# Editing a minibinder against an Aeromonas head decoration protein

The target is a head decoration protein from Aeromonas.

Target sequence: MMIKDTKARAGEHLISEVDRHMSRTKATLLLGQLYPAGAVLGRITATKKLTWYDPTASDGSQNVYGVLFDEVDATTADKPGVVNRSLSCMLKSKLTFKTSLTDPQKQAAVDGLEAKHIYMATESGLA

Starting binder sequence: SDDFNENDDPETQLKKLKKVMKRYRRRYRRKMKRASGKQKKFIKRLFRKHMKQLRKMLKRIKRKLRQQ

A model of the two together, with the target as the first chain:
Amino acid sequence: MMIKDTKARAGEHLISEVDRHMSRTKATLLLGQLYPAGAVLGRITATKKLTWYDPTASDGSQNVYGVLFDEVDATTADKPGVVNRSLSCMLKSKLTFKTSLTDPQKQAAVDGLEAKHIYMATESGLA
Amino acid sequence: SDDFNENDDPETQLKKLKKVMKRYRRRYRRKMKRASGKQKKFIKRLFRKHMKQLRKMLKRIKRKLRQQ
Repeated sequence: MMIKDTKARAGEHLISEVDRHMSRTKATLLLGQLYPAGAVLGRITATKKLTWYDPTASDGSQNVYGVLFDEVDATTADKPGVVNRSLSCMLKSKLTFKTSLTDPQKQAAVDGLEAKHIYMATESGLA
Repeated sequence: SDDFNENDDPETQLKKLKKVMKRYRRRYRRKMKRASGKQKKFIKRLFRKHMKQLRKMLKRIKRKLRQQ
């Protein structure tokens, strides 16, 4: 009997990157939430902290910043995390979005990631 | 550290970028040797996209060095 594990694992979304020394950066995740691996993040301009990308926001997090590499539990405190912000390729299906986003809003986020040279692939495109 | 930093002086940025490009070309060659025909097309297209951005960065850094 095989146990099905549906939890997003570190880097499961990441197909490739040019070089981790260039494509990854450390950042602070804003308290109040658990952020899963593959979370699509925006950056708050005033504090430079990361939170869920939210296109309805006005604090800077309405613009995509990058994709979280590994889960970060910032439920009760700000926490450090590693974020891919450039020069990589990811499985679109393994990205996680704020639950309130519509499909058009998710597509806008994907377009923003591609503009930062984080390219998308599908499982069928890799087969 | 080997991490690329936008705040490094242009000479340091150049050295680190050249190392990144060398490592990436090596990995590309290894991936292409092992890839199937369909995989080769994907890997080649991705490599060309990323190399274009790396060459743009290289150009910017070289421009900064000329302006010192």

Nothing here is measured: every structure and outcome is a prediction.

## Design 1: Leu54Lys

The starting binder is our first template. Its Leu54, in helix 2, packs against target Val18. According to the structural model, Leu54Lys greatly decreases binding. No reliable bound arrangement emerges, perhaps because a charged side chain is poorly suited to this nonpolar spot.

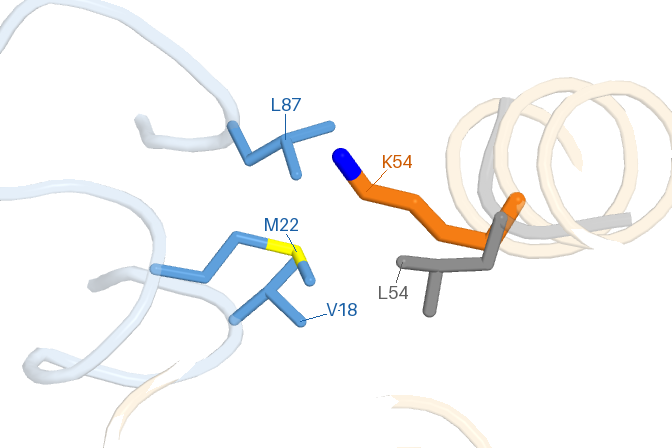
Leu54Lys, overlaid on the earlier design's pose near target Val18, Met22 and Leu87, with the old side chain gray, the new one orange and target residues blue. In every panel, a dashed line is a polar contact in that particular model; the text goes by what most predictions agree on, which may be fewer bonds.

## Design 2: Asp3Asn, Phe4Trp and His50Lys

In the binder's opening loop, Asp3 hydrogen-bonds to target His21, while Phe4 pairs backbones with that histidine and touches target Met22. In helix 2, His50 contacts target Val18, Leu87, Ser88 and Tyr119, hydrogen-bonding to the Ser88 backbone.

If these edits go ahead, the template is expected to remain the far better binder. The variant cannot be placed confidently. Losing the well-connected His50 is a plausible cause, but any of the three edits could contribute.

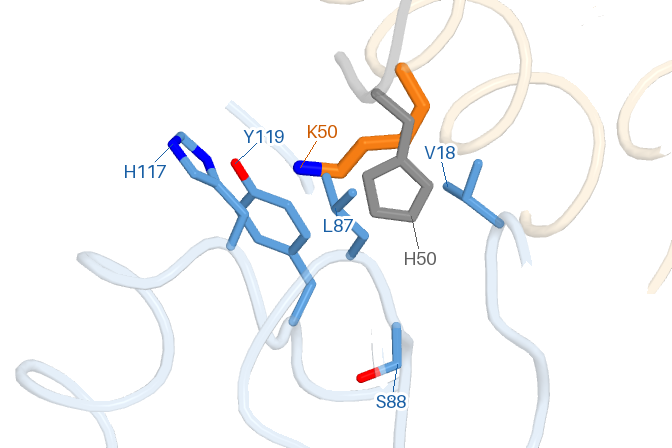
His50Lys with target Val18, Leu87, Ser88, His117 and Tyr119.

## Design 3: Leu54Tyr

Here tyrosine replaces the binder leucine that rests on target Val18. All told, the Leu54Tyr variant is predicted to bind much more weakly. Tyr54 finds no lasting contact, although binder Leu17 now reaches target Met22. With lysine also unfavorable, the site appears sensitive to shape as well as polarity.

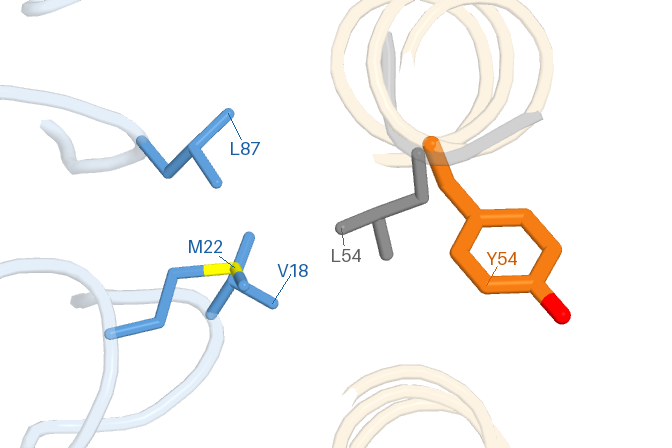
Leu54Tyr with target Val18, Met22 and Leu87.

## Design 4: Val20Ile, Leu46Val and Leu54Phe

Binder Val20, in helix 1, lies against target Asp19 and Met22. In helix 2, Leu46 covers target Cys89 and Tyr119, and Leu54 meets target Val18. This set falls far short of the template in predicted binding.

Ile20 keeps both contacts, but the shorter Val46 only grazes target Tyr119. Phe54 reaches target Val18, Met22 and Leu87, and binder Arg27 gains a salt bridge to target Asp19. Extra contacts need not mean a better fit: thinner packing at 46 or an awkward ring at 54 may outweigh them.

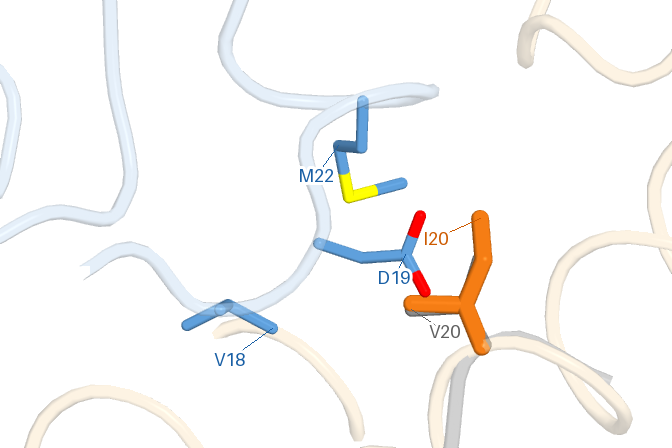
Val20Ile with target Val18, Asp19 and Met22.

## Design 5: Phe4Met, Gln39Glu and Phe42Asp

Binder Phe4 engages target His21 and Met22. In helix 2, Gln39 brushes target Leu126, and Phe42 sits on target Cys89, Ala121 and Leu126. Against the template, this combination likely ties on binding.

Met4 preserves the loop's contacts, while Glu39 and Asp42 make no stable ones. Binder Arg27 gains a hydrogen bond to the backbone of target Glu17, and binder Leu54 touches target Met22. The Phe42 patch may matter less than it looks, though the other edits could mask a cost. A tie leaves the template in place.

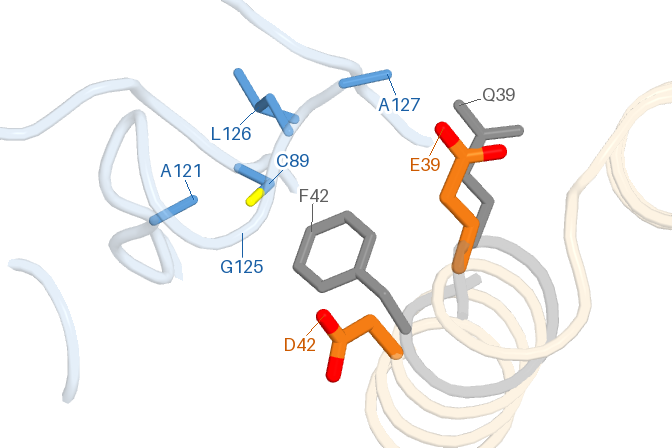
Phe42Asp and Gln39Glu with target Cys89, Ala121, Gly125, Leu126 and Ala127.

## Design 6: Val20Lys, Gln53Ser and Leu54Tyr

Binder Val20 touches target Asp19 and Met22, and Leu54 touches target Val18. Gln53, in helix 2, lies against target Leu87 and His117 and hydrogen-bonds to the latter. Carrying these edits, the binder is expected to attach far less firmly. There is no dependable model of the complex. Leu54Tyr is very costly alone and could account for the whole result.

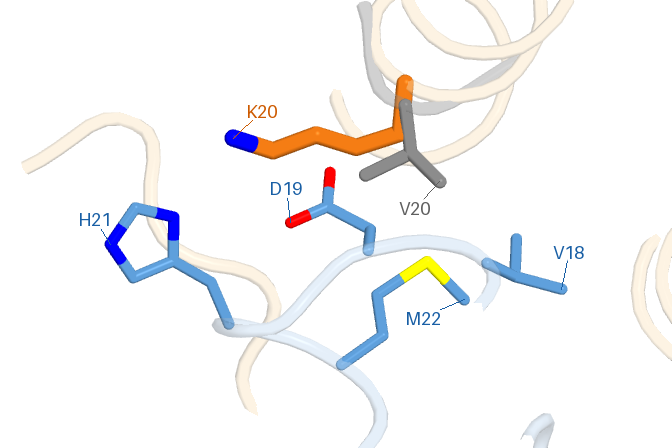
Val20Lys with target Val18, Asp19, His21 and Met22.

## Design 7: Lys38Val

Binder Lys38, in helix 2, only skims target Ser124 and Ala127. According to the structural model, Lys38Val leaves binding essentially unaffected. Valine retains a faint contact with target Ala127, suggesting that the lysine's length and charge add little here.

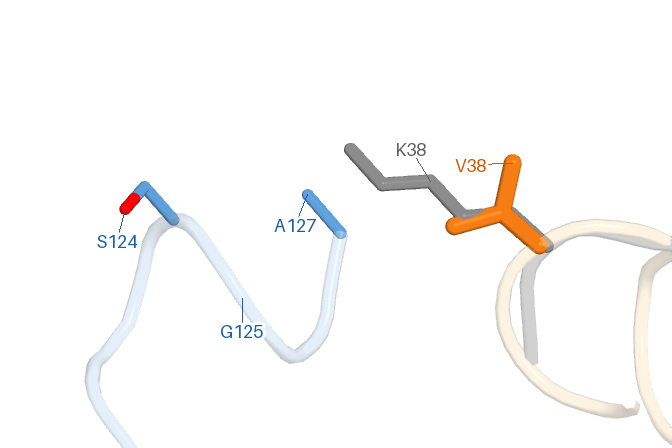
Lys38Val with target Ser124, Gly125 and Ala127.

## Design 8: Lys38Gln

The same binder lysine, lightly touching target Ser124 and Ala127, now becomes a neutral amide. If Lys38Gln goes ahead, the template is predicted to be roughly matched. Glutamine also just brushes target Ala127. Charged, polar and nonpolar side chains all fare alike, as one might expect at an interface's rim.

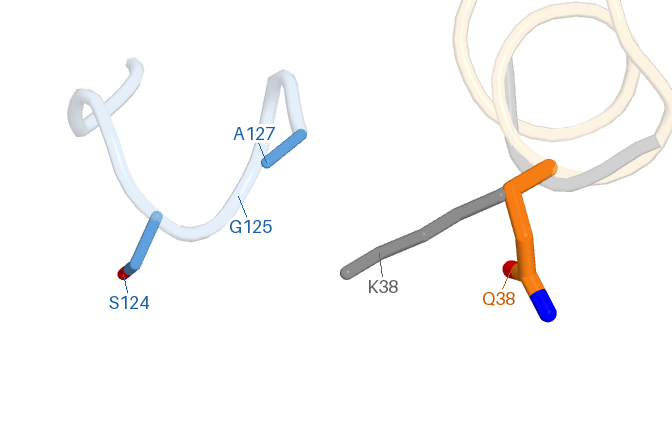
Lys38Gln with target Ser124, Gly125 and Ala127.

## Design 9: Phe4His, Tyr24Lys and Leu54Met

Binder Phe4 contacts target His21 and Met22, while Tyr24 in helix 1 and Leu54 in helix 2 both press on target Val18. All told, this variant is computed to bind much more weakly. Its position on the target is uncertain. Disturbing two partners of that valine at once may be responsible, but the loop edit cannot be excluded.

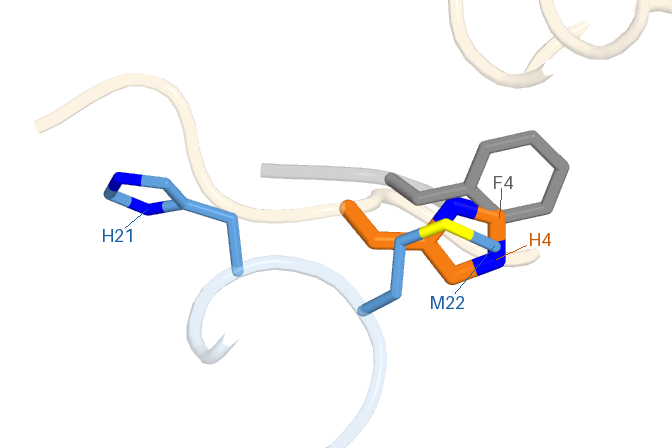
Phe4His with target His21 and Met22.

## Design 10: Leu46Glu

Binder Leu46 rests on Cys89 and Tyr119 in the target's strands. In predicted binding, Leu46Glu underperforms the template. Glutamate gives up that packing and hydrogen-bonds to target Ser16. Elsewhere, binder Leu17 meets target Met22, and binder Arg27 pairs with target Asp19. These gains apparently cannot repay the loss of nonpolar cover, a cover that Val46 also thins in design 4.

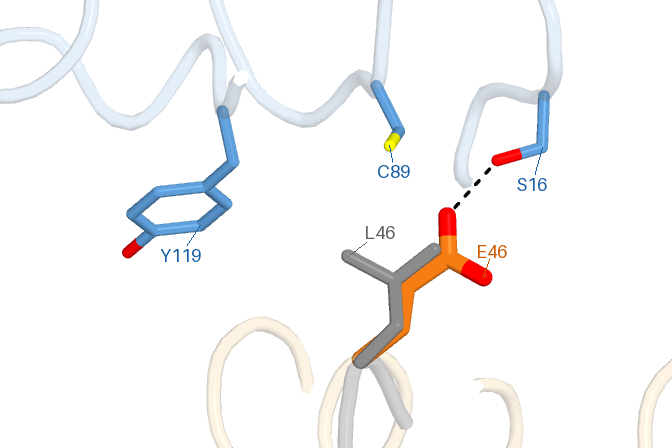
Leu46Glu with target Ser16, Cys89 and Tyr119.

## Design 11: Val20Lys

This edit now comes alone, replacing the binder valine beside target Asp19 and Met22. Against the template, Val20Lys likely comes out even on binding.

Lysine keeps both contacts and adds a salt bridge to target Asp19. Binder Arg27 bonds to the target Glu17 backbone and binder Leu54 reaches target Met22, but binder Phe4 loses its backbone bond to target His21. The changes may cancel, or the salt bridge may be worth little in competition with water. The result also points away from Val20Lys as the cause in design 6.

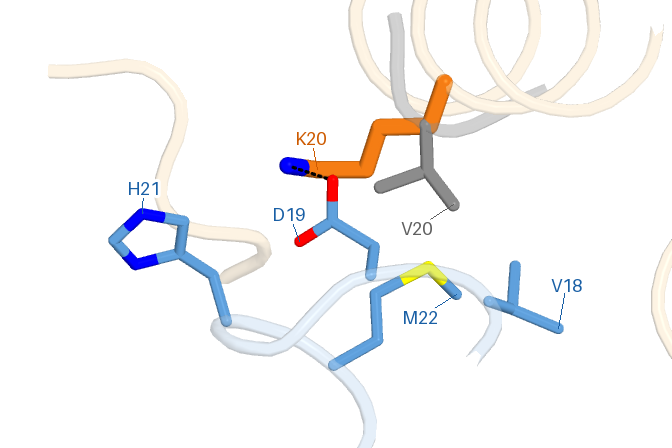
Val20Lys with target Val18, Asp19, His21 and Met22.

## Design 12: Phe4Ile

Binder Phe4 shares a backbone hydrogen bond with target His21 and leans on target Met22. Carrying Phe4Ile, the binder is predicted to attach less firmly.

Isoleucine keeps only the methionine contact, and binder Asp3 replaces Asp2 in packing against target His21. Binder Arg27 and Leu54 gain the same contacts as in design 11. That design also loses the backbone bond without penalty, so this loss alone is an unlikely explanation. Isoleucine's branch near the backbone may suit the loop less well than phenylalanine or methionine does.

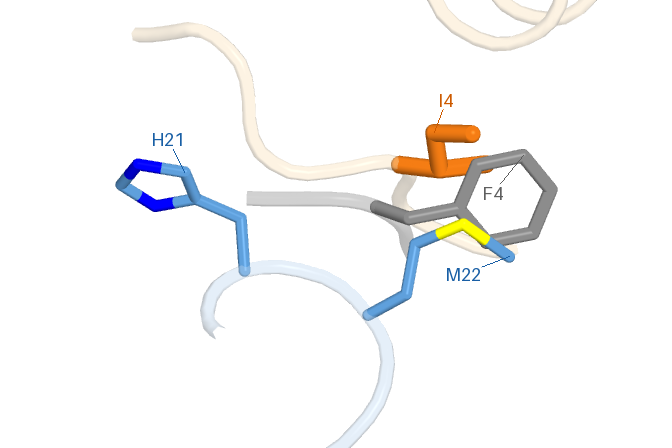
Phe4Ile with target His21 and Met22.

## Design 13: Asp3Pro

Binder Asp3 hydrogen-bonds to target His21. According to the structural model, Asp3Pro leaves binding about the same. Proline has no persistent target contact, and that histidine also loses its packing with binder Asp2 and its backbone bond with binder Phe4. Binder Arg27 gains a bond to the target Glu17 backbone. The loop's hold on target His21 thus seems dispensable.

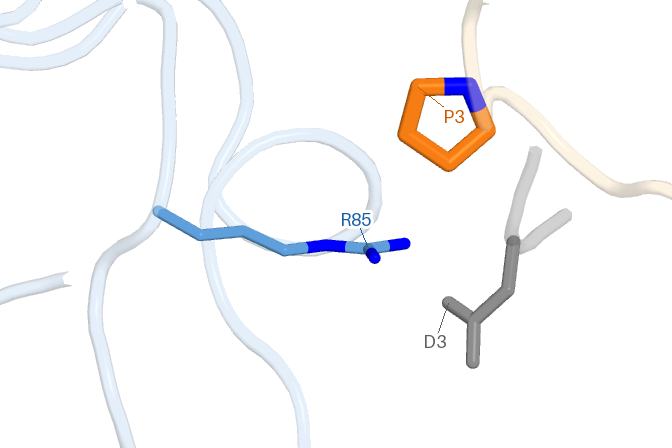
Asp3Pro with target Arg85, the old binder superimposed on the new pose.

## Design 14: Asp3Leu, Lys49Ile and His50Glu

Binder Asp3 bonds to target His21, and Lys49 in helix 2 lies along target Tyr119. Binder His50 sits among target Val18, Leu87, Ser88 and Tyr119. If these edits go ahead, the template is expected to stay the better binder.

Leu3 packs against target His21, and Ile49 against target Tyr119. Glu50 keeps the hydrogen bond to the target Ser88 backbone and the other contacts, except for packing on that serine. A negative charge in these largely nonpolar surroundings may be costly, although this design does not isolate it.

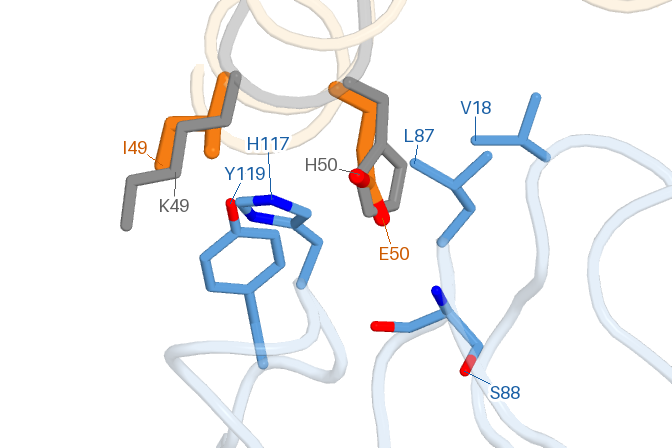
His50Glu and Lys49Ile with target Val18, Leu87, Ser88, His117 and Tyr119.

## Design 15: Gln53Arg

Binder Gln53 touches target Leu87 and His117, with a hydrogen bond to the histidine. All told, the Gln53Arg variant is predicted to bind more strongly, and it becomes the template.

Arginine keeps both packing contacts without the hydrogen bond. Binder Leu17 gains contact with target Met22, while binder Leu54 leaves target Val18. Arginine's long chain and flat tip may cover this surface better, but the contacts give no clear explanation.

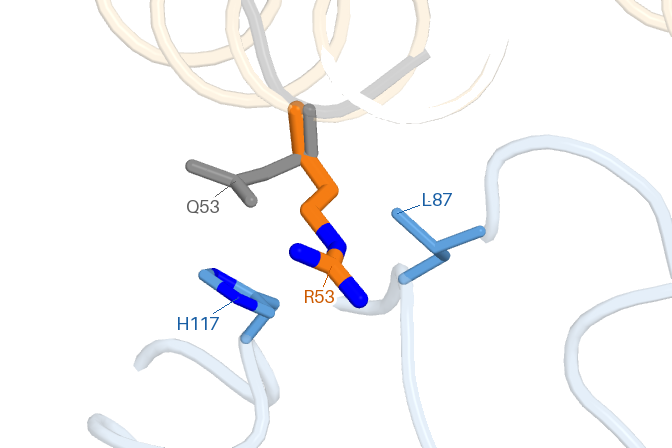
Gln53Arg with target Leu87 and His117.

## Design 16: Val20Tyr, Arg23Tyr and Gln39Tyr

In helix 1, binder Val20 contacts target Asp19 and Met22, and Arg23 forms a salt bridge with that aspartate. Binder Gln39 grazes target Leu126. This set trails the new template by a wide margin in predicted binding. No convincing docked arrangement is found. Crowding by the rings or loss of the salt bridge could each be responsible.

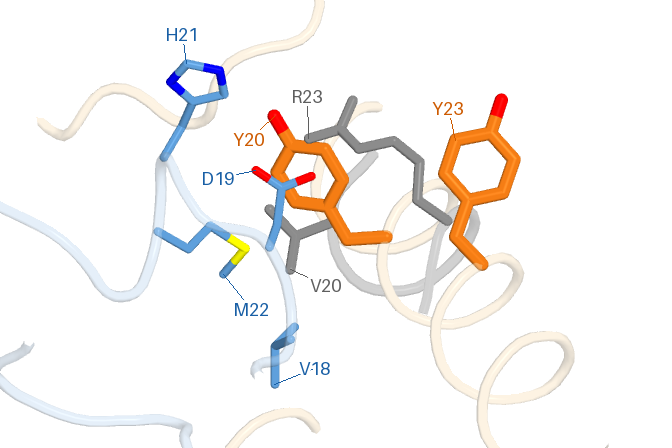
Val20Tyr and Arg23Tyr with target Val18, Asp19, His21 and Met22.

## Design 17: Lys22Arg

Binder Lys22, in helix 1, has no regular partner on the target. Against the template, Lys22Arg likely ties on binding. Arginine finds no partner either, and keeping the same charge away from the interface probably changes little.

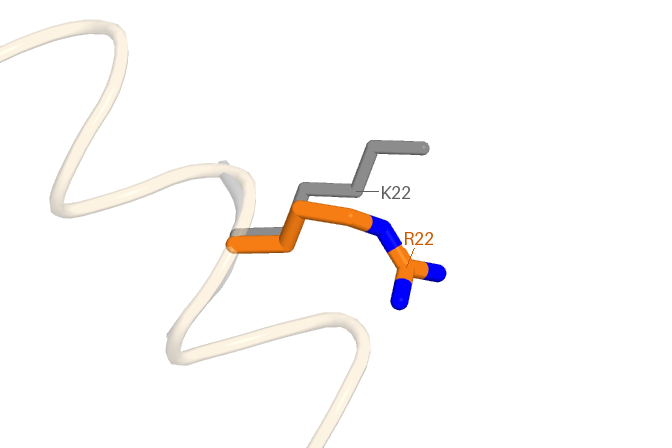
Lys22Arg, with no target residue near enough to be drawn.

## Design 18: Pro10Leu, Arg27Gln and Gln39Leu

In helix 1, binder Pro10 makes no consistent target contact, and Arg27 hydrogen-bonds to the backbone of target Val18. Binder Gln39 brushes target Leu126. Carrying these edits, the binder is expected to attach more firmly, so all three join Arg53 in the template.

Gln27 bonds to the backbones of both target Glu17 and Val18, and binder Glu6 regains its salt bridge to target Arg85. Leu10 stays out of contact, and Leu39 still only grazes target Leu126. An amide can both donate and accept hydrogen bonds, which may suit exposed backbone. The leucines could also help by stabilizing the helices, so no single edit earns the credit.

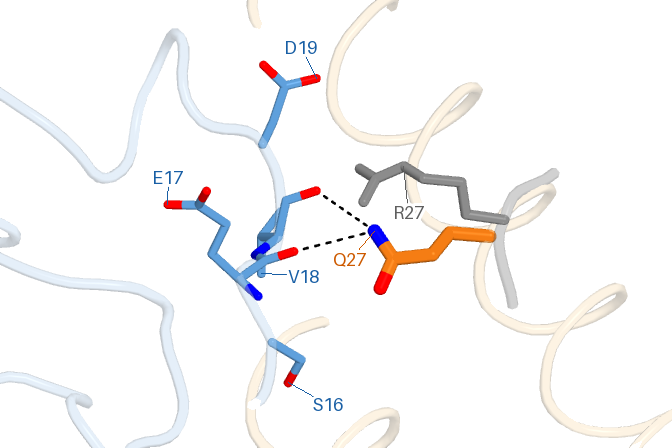
Arg27Gln with target Ser16, Glu17, Val18 and Asp19.

## Design 19: Asp3Gly, Phe4Glu and Leu54Met

Binder Asp3 and Phe4 hold target His21, and both Phe4 and Leu54 touch target Met22 in this template. According to the structural model, these edits sharply decrease binding.

Gly3 and Glu4 lose touch with the target, while Met54 shifts to target Val18 and Leu87. Binder Leu39 settles onto target Leu126, but binder Asp2, Glu6 and Gln27 lose their links to target His21, Arg85 and Glu17, respectively. Uncovering target Met22 from two sides may explain the drop, though the edits' effects cannot be separated.

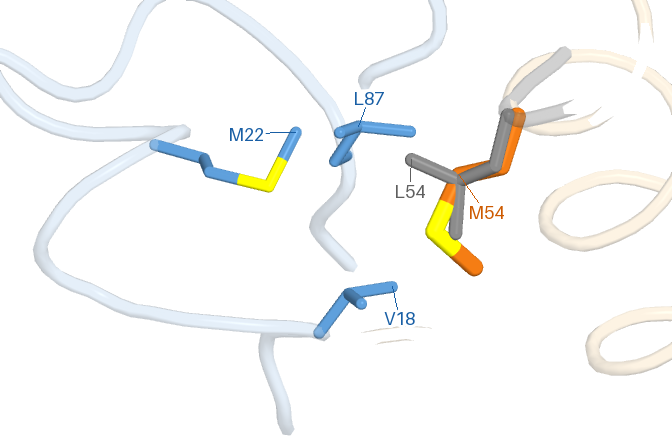
Leu54Met with target Val18, Met22 and Leu87.

## The final design

Design 18 is the best overall, carrying Pro10Leu, Arg27Gln, Gln39Leu and Gln53Arg. It is predicted to bind better than the starting design, and its interface is modelled with confidence.

Final binder sequence: SDDFNENDDLETQLKKLKKVMKRYRRQYRRKMKRASGKLKKFIKRLFRKHMKRLRKMLKRIKRKLRQQ

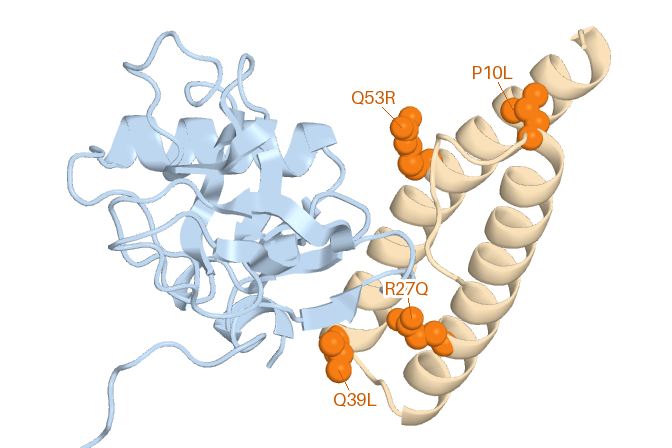
The final complex, with the target pale blue, the binder pale orange and side chains that differ from the start as orange spheres.

## What this target wants from a binder

The predictions favor well-fitted nonpolar cover over target Val18, Met22, Leu87, Cys89 and Tyr119. The clearest evidence is for leucine at binder positions 54 and 46. Avoid lysine or tyrosine at 54 and glutamate at 46; every design that alters either leucine fares worse. Position 4 favors phenylalanine over isoleucine beside target Met22, with methionine apparently tolerated.

Arginine is favored at binder position 53, against target Leu87 and His117. Glutamine at 27 appears to suit the backbone of target Glu17 and Val18, though its support comes only alongside Leu10 and Leu39. Binder His50, Tyr24 and Arg23 are sensible to keep for their contacts, with the caution that each is changed only in combination.

The predictions are more permissive at binder positions 3, 22 and 38, and position 20 accepts lysine. Even binder Phe42 may be replaceable. Throughout, they favor preserving the central packing over trading it for an extra hydrogen bond or salt bridge.